Recognition of a charged helical surface by a nanobody

The site on this HEPN domain protein from Clostridium posed a familiar chemical problem: a small nonpolar patch lay on a helical surface crowded with acidic and basic side chains. A binder had to cover the patch while accommodating charges of both signs around it. The starting point was a 117-residue nanobody, numbered here sequentially along its chain rather than by an antibody scheme. All structures and binding effects described below were computed, not measured.

Target sequence: MVKKKELQKLSDRKLEELKKLYDARFYDSVVEQSGLVVEYGLKASICKNIKKDMYPEYGRYKIHEPEKLIDLANLRNDLELEKSNNIDFFVSWSLLSKWSVNFRYRPIGSSDEKESKEYIKALDDQIGGVHPWIRKHW

Starting nanobody: QVQLQESGGGLVEAGGSLRLSCLGSGLITRLNEIGWFRQAPGKEREFVASINTSGDYTNYADSVKGRFTISRDNAKNTVYLQMSSLKPEDTAVYYCAGVTDRGDEVWGQGTQVTVSS

Predicted complex (target, then binder):
């Protein structure tokens, strides 16, 4: 089990790690791990929603999909409002919401610099970034 | 590479209906989510409605809820916006747009909808 505060730290730390992986030209790793920033952050938000210090690692909480995590965090209305009011966020979420743990099985060389940069932008952009938005809800 | 083209715009009286189509020139299932946006002269572009690839999640701006319906037909490679109970304030250029797997934004050229009072 992982503490809410540790999930917050993991989300922030992972985003910084992605930037270092990008600088080192490990583009497959950037795309593969991009969804973990969202997963850790939304799991922290779920802890807030259920008023627990620890993330429950059983039953319906054993999920990775961004869209399902949104529903467990009770953030569906907030998400759709942000998408409606912020086209840059709509674009960012459209990209990140399709992330899957199965990206780890993509062939080496499947991702390039441009794709990796778009994933980091979708996470970190000051206007449309998903990670700053998640931070507001954890 | 996916390209999008809107059609179905035109002039309609208030209270009337129109159906907009967003036709892809490549598989629209390669776009993660497809949305309709509109822009009136001198105003910022605003969100109207969106639908995900499977069609099980739809979203609507408050101003169009209950009047507009988004749908998709993947066999025809098309997303539709059924507009009913049209009002003069719905007058705008309507755009469809989506994002590719690689993060590229894809926008159509727009179709004019004009609602007369």

In the starting model, nanobody framework residues F37, R45, F47 and W107 lay against target S84, I87 and F90, with the three CDR loops making further contacts. Every swap was made in the nanobody, and each variant was compared with the parent sequence, meaning the best design up to that point.

1. L31Y/Y57R changed CDR1 residue L31, which had no steady target contact, and CDR2 residue Y57, which rested against target R76. Predicted affinity was much higher, and this variant became the parent sequence. Y31 only grazed target K98, R57 lay against R76 despite their like charges, and nanobody R102 lost its salt bridge to target D112. These contacts did not explain the gain, and neither swap could be credited alone.

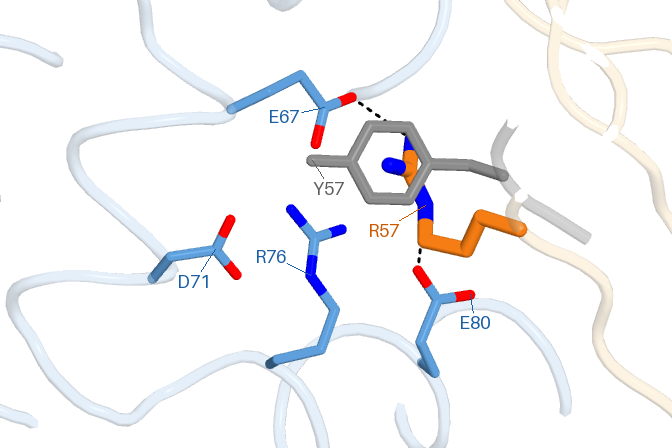
Y57R near target E67, D71, R76 and E80, with the old side chain in gray, the new one in orange and target residues in blue. In every panel, a dashed line is a polar contact in that particular model; the text counts only contacts that most of the models share.

2. E33H replaced a CDR1 glutamate that formed a salt bridge with target K83 and lay against F90, close to the like-charged E80. The variant came out far behind in the prediction, and no reliable pose emerged. Histidine is mostly uncharged at neutral pH, so it probably could not replace the ion pair.

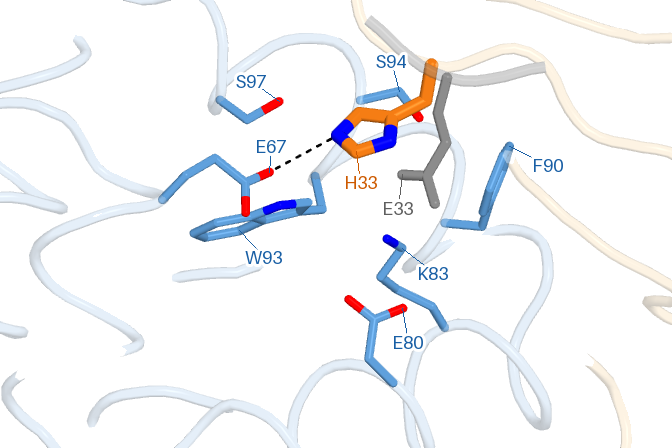
E33H with target residues including E80, K83 and F90.

3. S50Y/G103H enlarged S50 in CDR2, which sat against target F90, and G103 in CDR3, which brushed target L95 and E118. This pair ranked much lower. The complex could not be modelled with confidence; either ring might have crowded the interface.

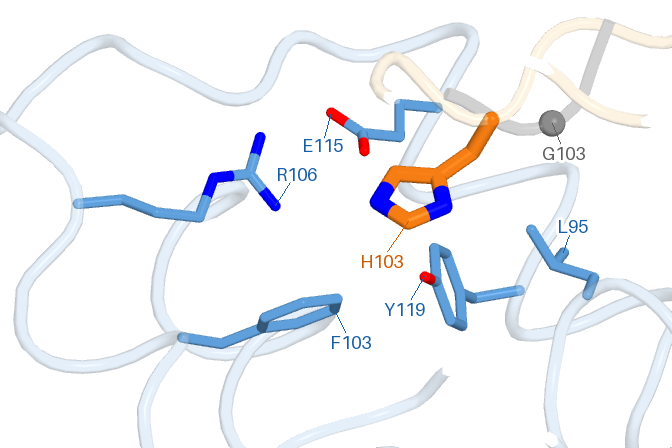
G103H with target residues including L95, R106, E115 and Y119.

4. N59H/R102Q altered CDR2 residue N59, which touched target E80 and hydrogen-bonded to its backbone, and CDR3 residue R102, then in faint contact with target E115. Predicted affinity was far lower. H59 still touched E80 but lacked the hydrogen bond, Q102 remained marginal, and nanobody D104 now sat near the like-charged target E118. The missing bond and the reduced positive charge were both plausible costs.

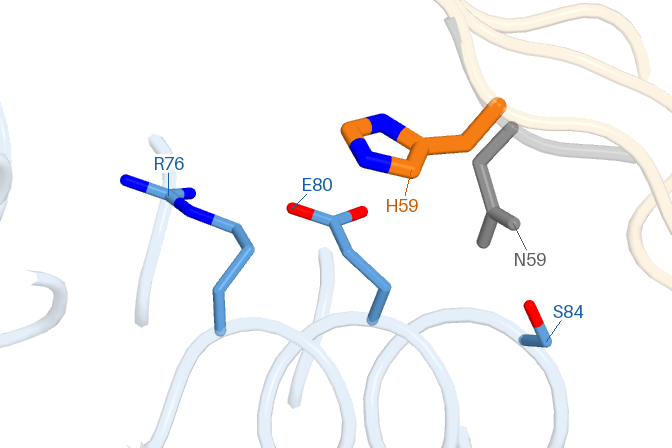
N59H beside target R76, E80 and S84.

5. T29S/G103R changed T29 in CDR1, which grazed target K98, and G103, with its light contacts to target L95 and E118. The prediction put this variant far behind. S29 made no steady contact, while R103 lay against target L95, E115 and Y119 and formed a salt bridge with E115. It also approached target R106, so repulsion or bulk may have outweighed the new contacts, although T29S could have contributed.

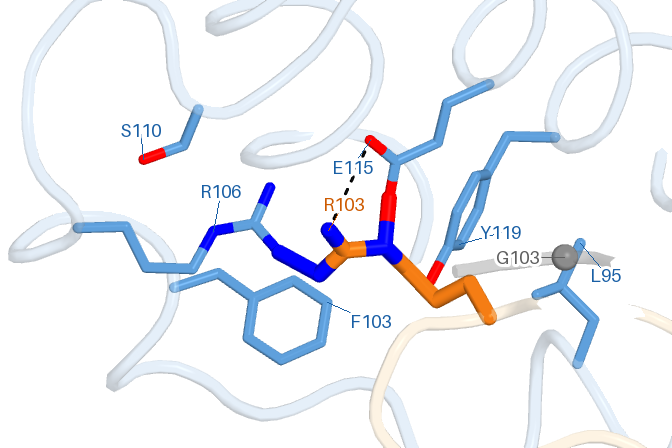
G103R among target residues including L95, R106, E115 and Y119.

6. N32Y replaced a CDR1 asparagine that hydrogen-bonded to target E67 and S97 and lay against K98. It ranked lower. The tyrosine kept the K98 contact but neither hydrogen bond, and nanobody R30 lost a backbone hydrogen bond to K98. A large ring seemed poorly matched to these closely spaced polar partners.

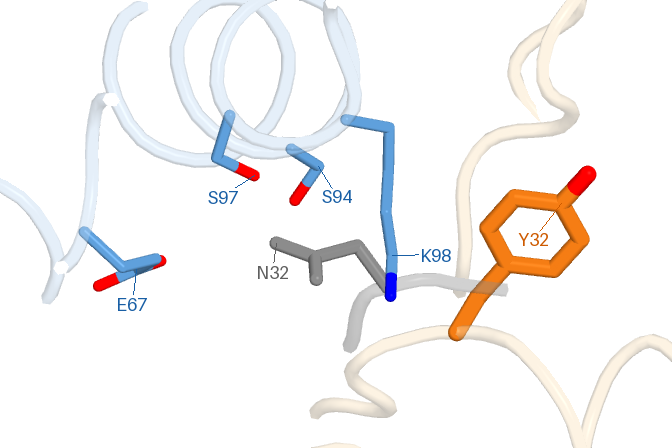
N32Y with target E67, S94, S97 and K98.

7. N32S changed the same asparagine, with its bonds to target E67 and S97 and its contact with K98. Predicted affinity was higher, and the swap entered the parent sequence. Serine gave up E67 but retained S97 and K98, adding a hydrogen bond to the backbone of target S94. Its short side chain probably let the hydroxyl fit close to the helix.

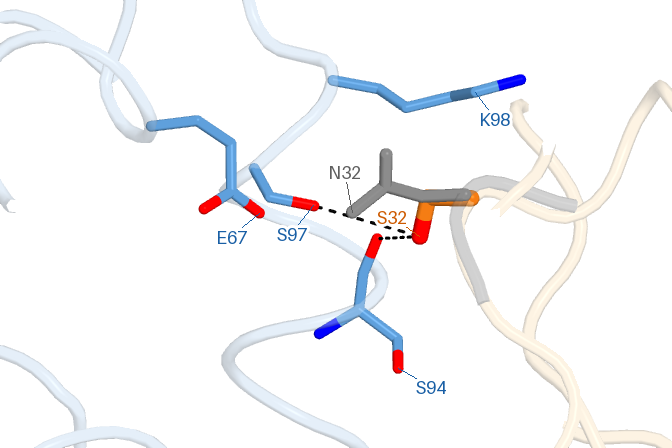
N32S with target E67, S94, S97 and K98.

8. T29I/G103A altered two residues with only slight contacts, T29 at target K98 and G103 at target L95 and E118. The variant came out ahead in the prediction, and both swaps were carried forward. I29 had no steady contact, but A103 nestled against target L95, E115 and E118 and made a backbone hydrogen bond to K114. Nanobody S32 traded its S94 bond and K98 packing for a hydrogen bond to K98, while R30 lost its backbone bond there. A methyl group filling a small gap was a plausible explanation, though it was not separated from T29I.

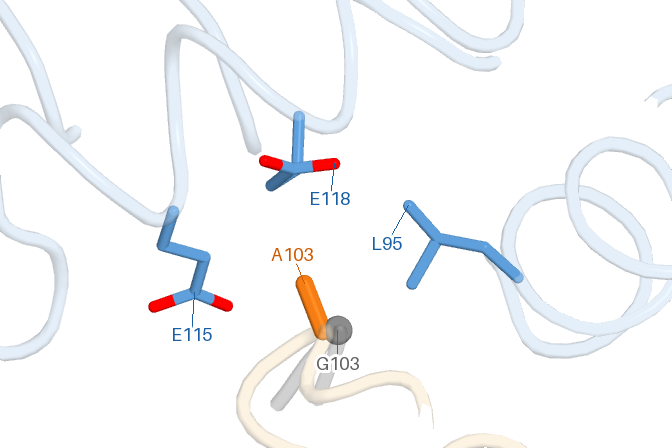
G103A beside target L95, E115 and E118.

9. S32T/G35A added a methyl group to each of two CDR1 residues: S32, hydrogen-bonded to target K98, and G35, just within reach of target F90. The result ranked far lower. A35 now pressed against F90 and nanobody N59 gained contacts with target E80, but T32 only skimmed K98. Nanobody T100 also lost its backbone bond to K98, and E33 neared the acidic target E67. Either added methyl might have disturbed a close fit.

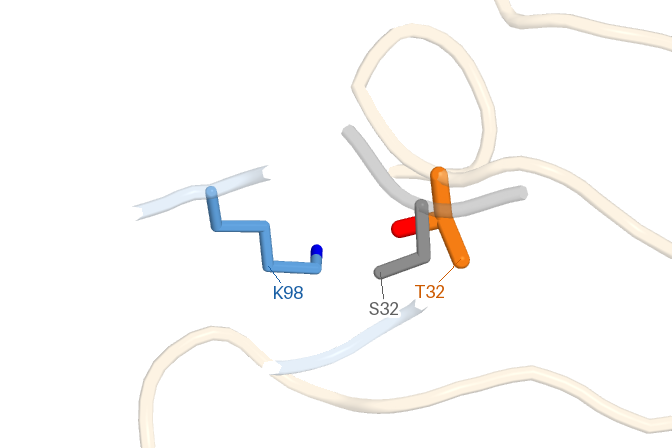
S32T beside target K98.

10. T100S trimmed a CDR3 residue whose backbone hydrogen-bonded to target K98. Predicted affinity was essentially unchanged, and the parent sequence was retained. S100 had no steady contact, and nanobody S32, V99 and D101 also lost their bonds to K98, while Y31 settled against it. The even outcome suggested that these particular bonds were replaceable.

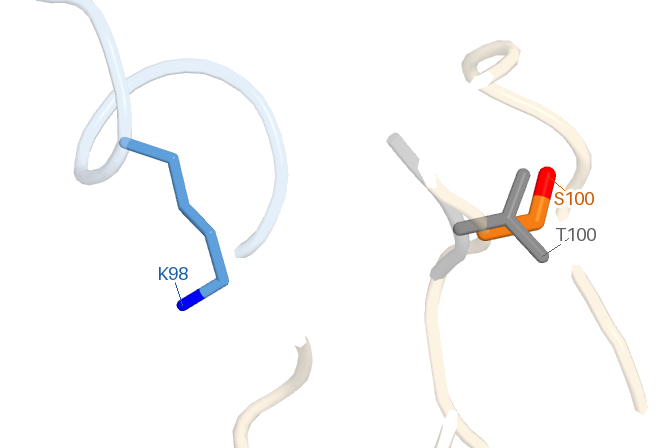
T100S beside target K98.

11. I34W/D101S changed I34 in CDR1, at the fringe of target F90, and D101 in CDR3, which formed a salt bridge with target K98. In the prediction it fell far behind, with no dependable pose. Position 34 usually points into a nanobody's core, where tryptophan may have been too large. The lost charge could also have mattered, although that bridge had vanished without penalty in variant 10.

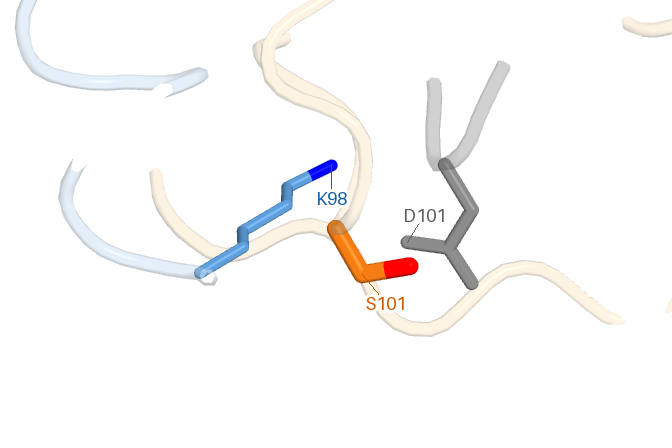
D101S near target K98, with the variant laid onto the parent's pose.

12. E33D shortened the glutamate that paired with target K83 and rested on F90. Predicted affinity was much lower. The aspartate made neither contact, pairing instead with target K98 near the like-charged E67. Nanobody S32, V99 and T100 lost their hydrogen bonds to K98 as Y31 came against it. Charge alone thus appeared insufficient at position 33, and the reach of glutamate probably mattered too.

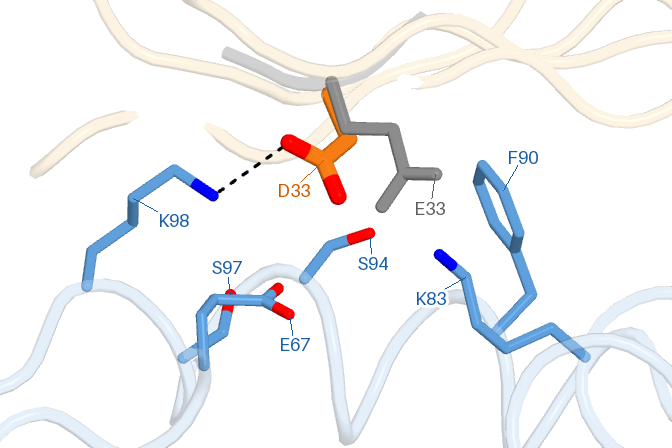
E33D with target residues including E67, K83, F90 and K98.

13. R30I/A103G changed CDR1 residue R30, by then without steady contact, and A103, which fitted against target L95, E115 and E118 and bonded to K114 through its backbone. The variant ranked much lower. I30 found no partner, and G103 kept only glancing contacts with L95 and E118. Nanobody S32 and D101 lost their bonds to target K98, though R102 gained contact with E115. Weaker packing at 103 was a likely contributor, but R30I may have shared the cost.

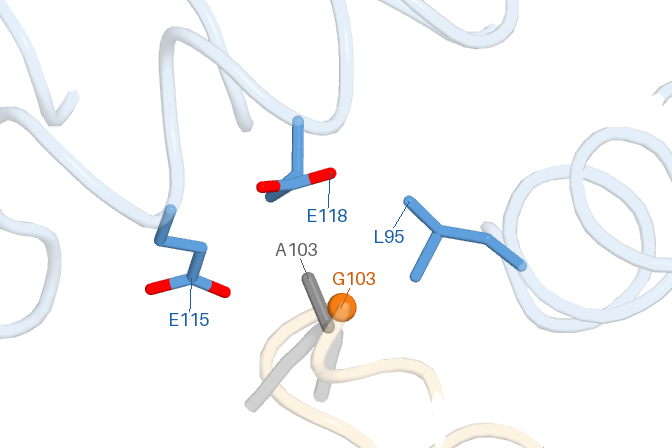
A103G beside target L95, E115 and E118.

14. R57K/R102I replaced two arginines: R57, lying against target R76, and R102, which in this parent sequence again bridged to target D112. Predicted affinity was far lower, and the binder's placement was uncertain. Isoleucine could not form that salt bridge, and lysine lacked the flat guanidinium group that can stack on another arginine. Either loss might have been responsible.

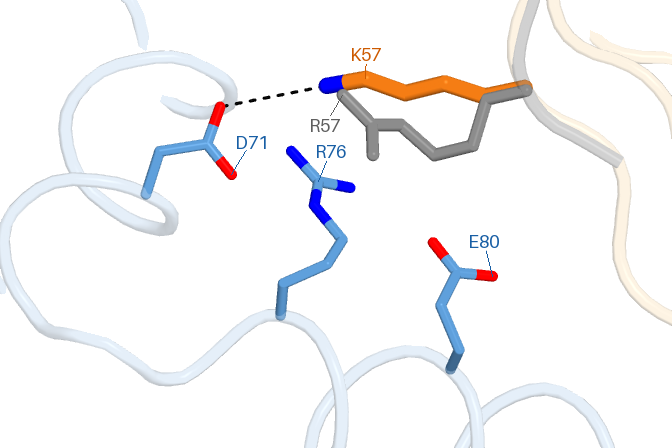
R57K near target D71, R76 and E80.

15. E33T/D104E altered two salt-bridging residues, E33 at target K83 and CDR3 residue D104 at target K114. This combination came out far behind in the prediction. T33 kept contact with target F90, but both bridges disappeared, with E104 only skirting K114. Nanobody N59 switched its hydrogen bond from target E80 to S84, R102 approached target R106, and S32 and D101 lost their bonds to K98. The two broken bridges were a likely cause.

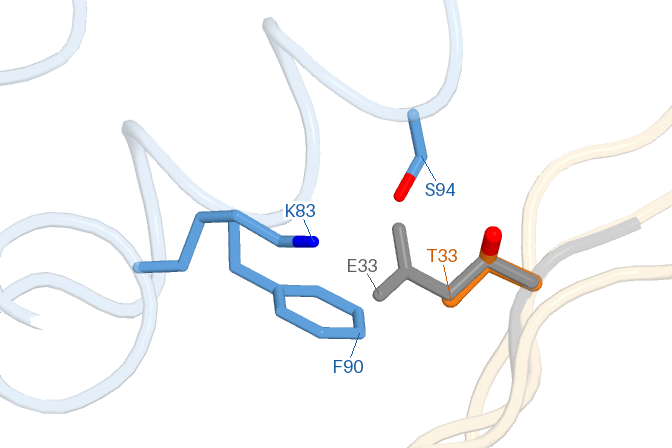
E33T with target K83, F90 and S94.

16. R57S/A103G reduced R57, which lay along target R76, and A103, which sat against target L95, E115 and E118. The variant ranked lower. S57 only brushed target R76 and E80, and G103 again made scant contact. Nanobody E33 gained a hydrogen bond to target S94 and N59 settled against E80, but these apparently did not offset the thinner packing at the two swapped positions.

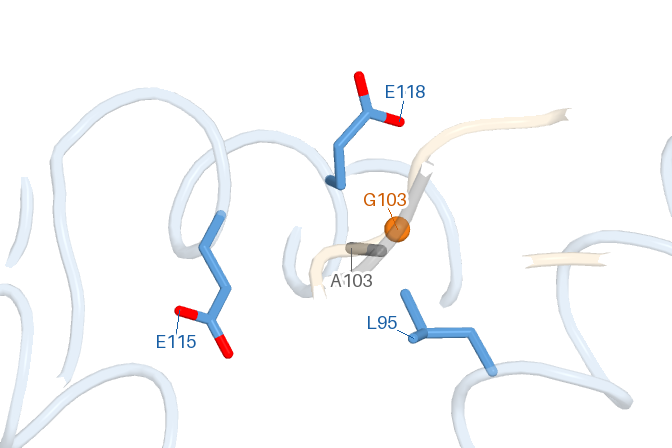
A103G with target L95, E115 and E118.

17. I34E/R57A changed I34, in marginal contact with target F90, and R57, the neighbor of target R76. Predicted affinity was much lower, and no trustworthy pose was found. A charge at a normally buried position may have unsettled the nanobody, though the loss of the arginine could also have counted.

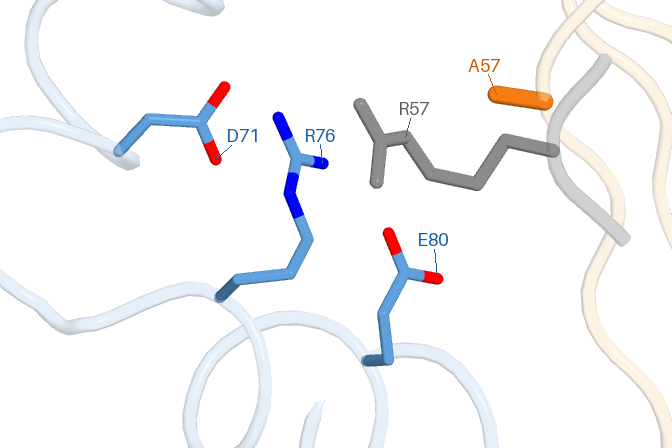
R57A near target D71, R76 and E80.

18. E33M/D104E changed E33, which engaged target K83 and F90, and D104, the partner of target K114. The prediction placed it far behind. Neither new residue made steady contact, and the pose shifted. Nanobody F47 left target F90, while S32 and T100 lost their bonds to K98. Methionine offered length without charge, and the loss of both salt bridges probably helped dislodge the binder.

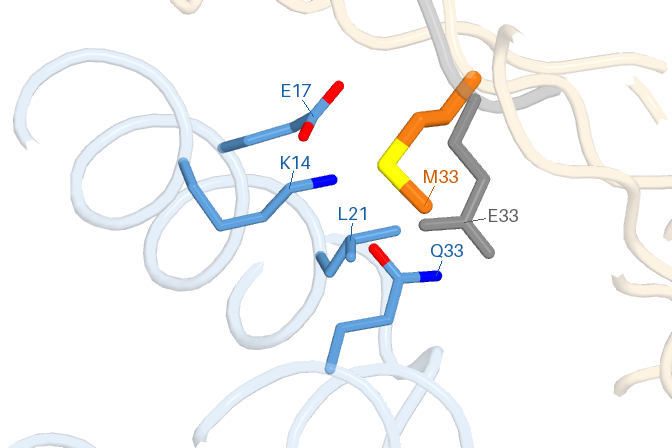
E33M near target K14, E17, L21 and Q33, with the old binder laid onto the new pose.

The best design overall was variant 8, carrying T29I/L31Y/N32S/Y57R/G103A. Its predicted affinity was far higher than that of the starting nanobody, and its interface was modelled with confidence.

Final nanobody: QVQLQESGGGLVEAGGSLRLSCLGSGLIIRYSEIGWFRQAPGKEREFVASINTSGDRTNYADSVKGRFTISRDNAKNTVYLQMSSLKPEDTAVYYCAGVTDRADEVWGQGTQVTVSS

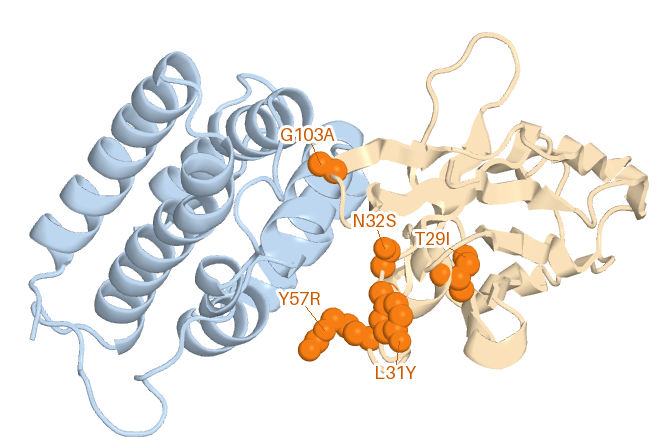
The final complex, with the target in pale blue, the binder in pale orange and side chains that differ from the start as orange spheres.

Taken together, the predictions favored a nonpolar center ringed by well-placed charges. Nanobody F37, R45, F47, S50 and W107 covered target S84, I87 and F90, while V99 and E105 met V91. Of these, only S50 was varied. The clearest side-chain preferences were glutamate at nanobody position 33, long enough to span target F90 and K83, and a small hydroxyl, serine, at 32. Around them, nanobody D101, R102 and D104 paired with target K98, D112 and K114, and N59 bonded to the backbone of E80. Alanine at 103 and arginine at 57 also appeared favorable, although the evidence for these and the other peripheral residues came from paired swaps.

The predictions argued against shortening or neutralizing E33 and against tyrosine at 32. Less conclusively, they disfavored bulk at 50 and 103, added methyl groups at 32 and 35, tryptophan or glutamate at 34, and lengthening D104. A new salt bridge did not by itself improve predicted binding: this surface appeared to require both the matching charge and a side chain that fitted.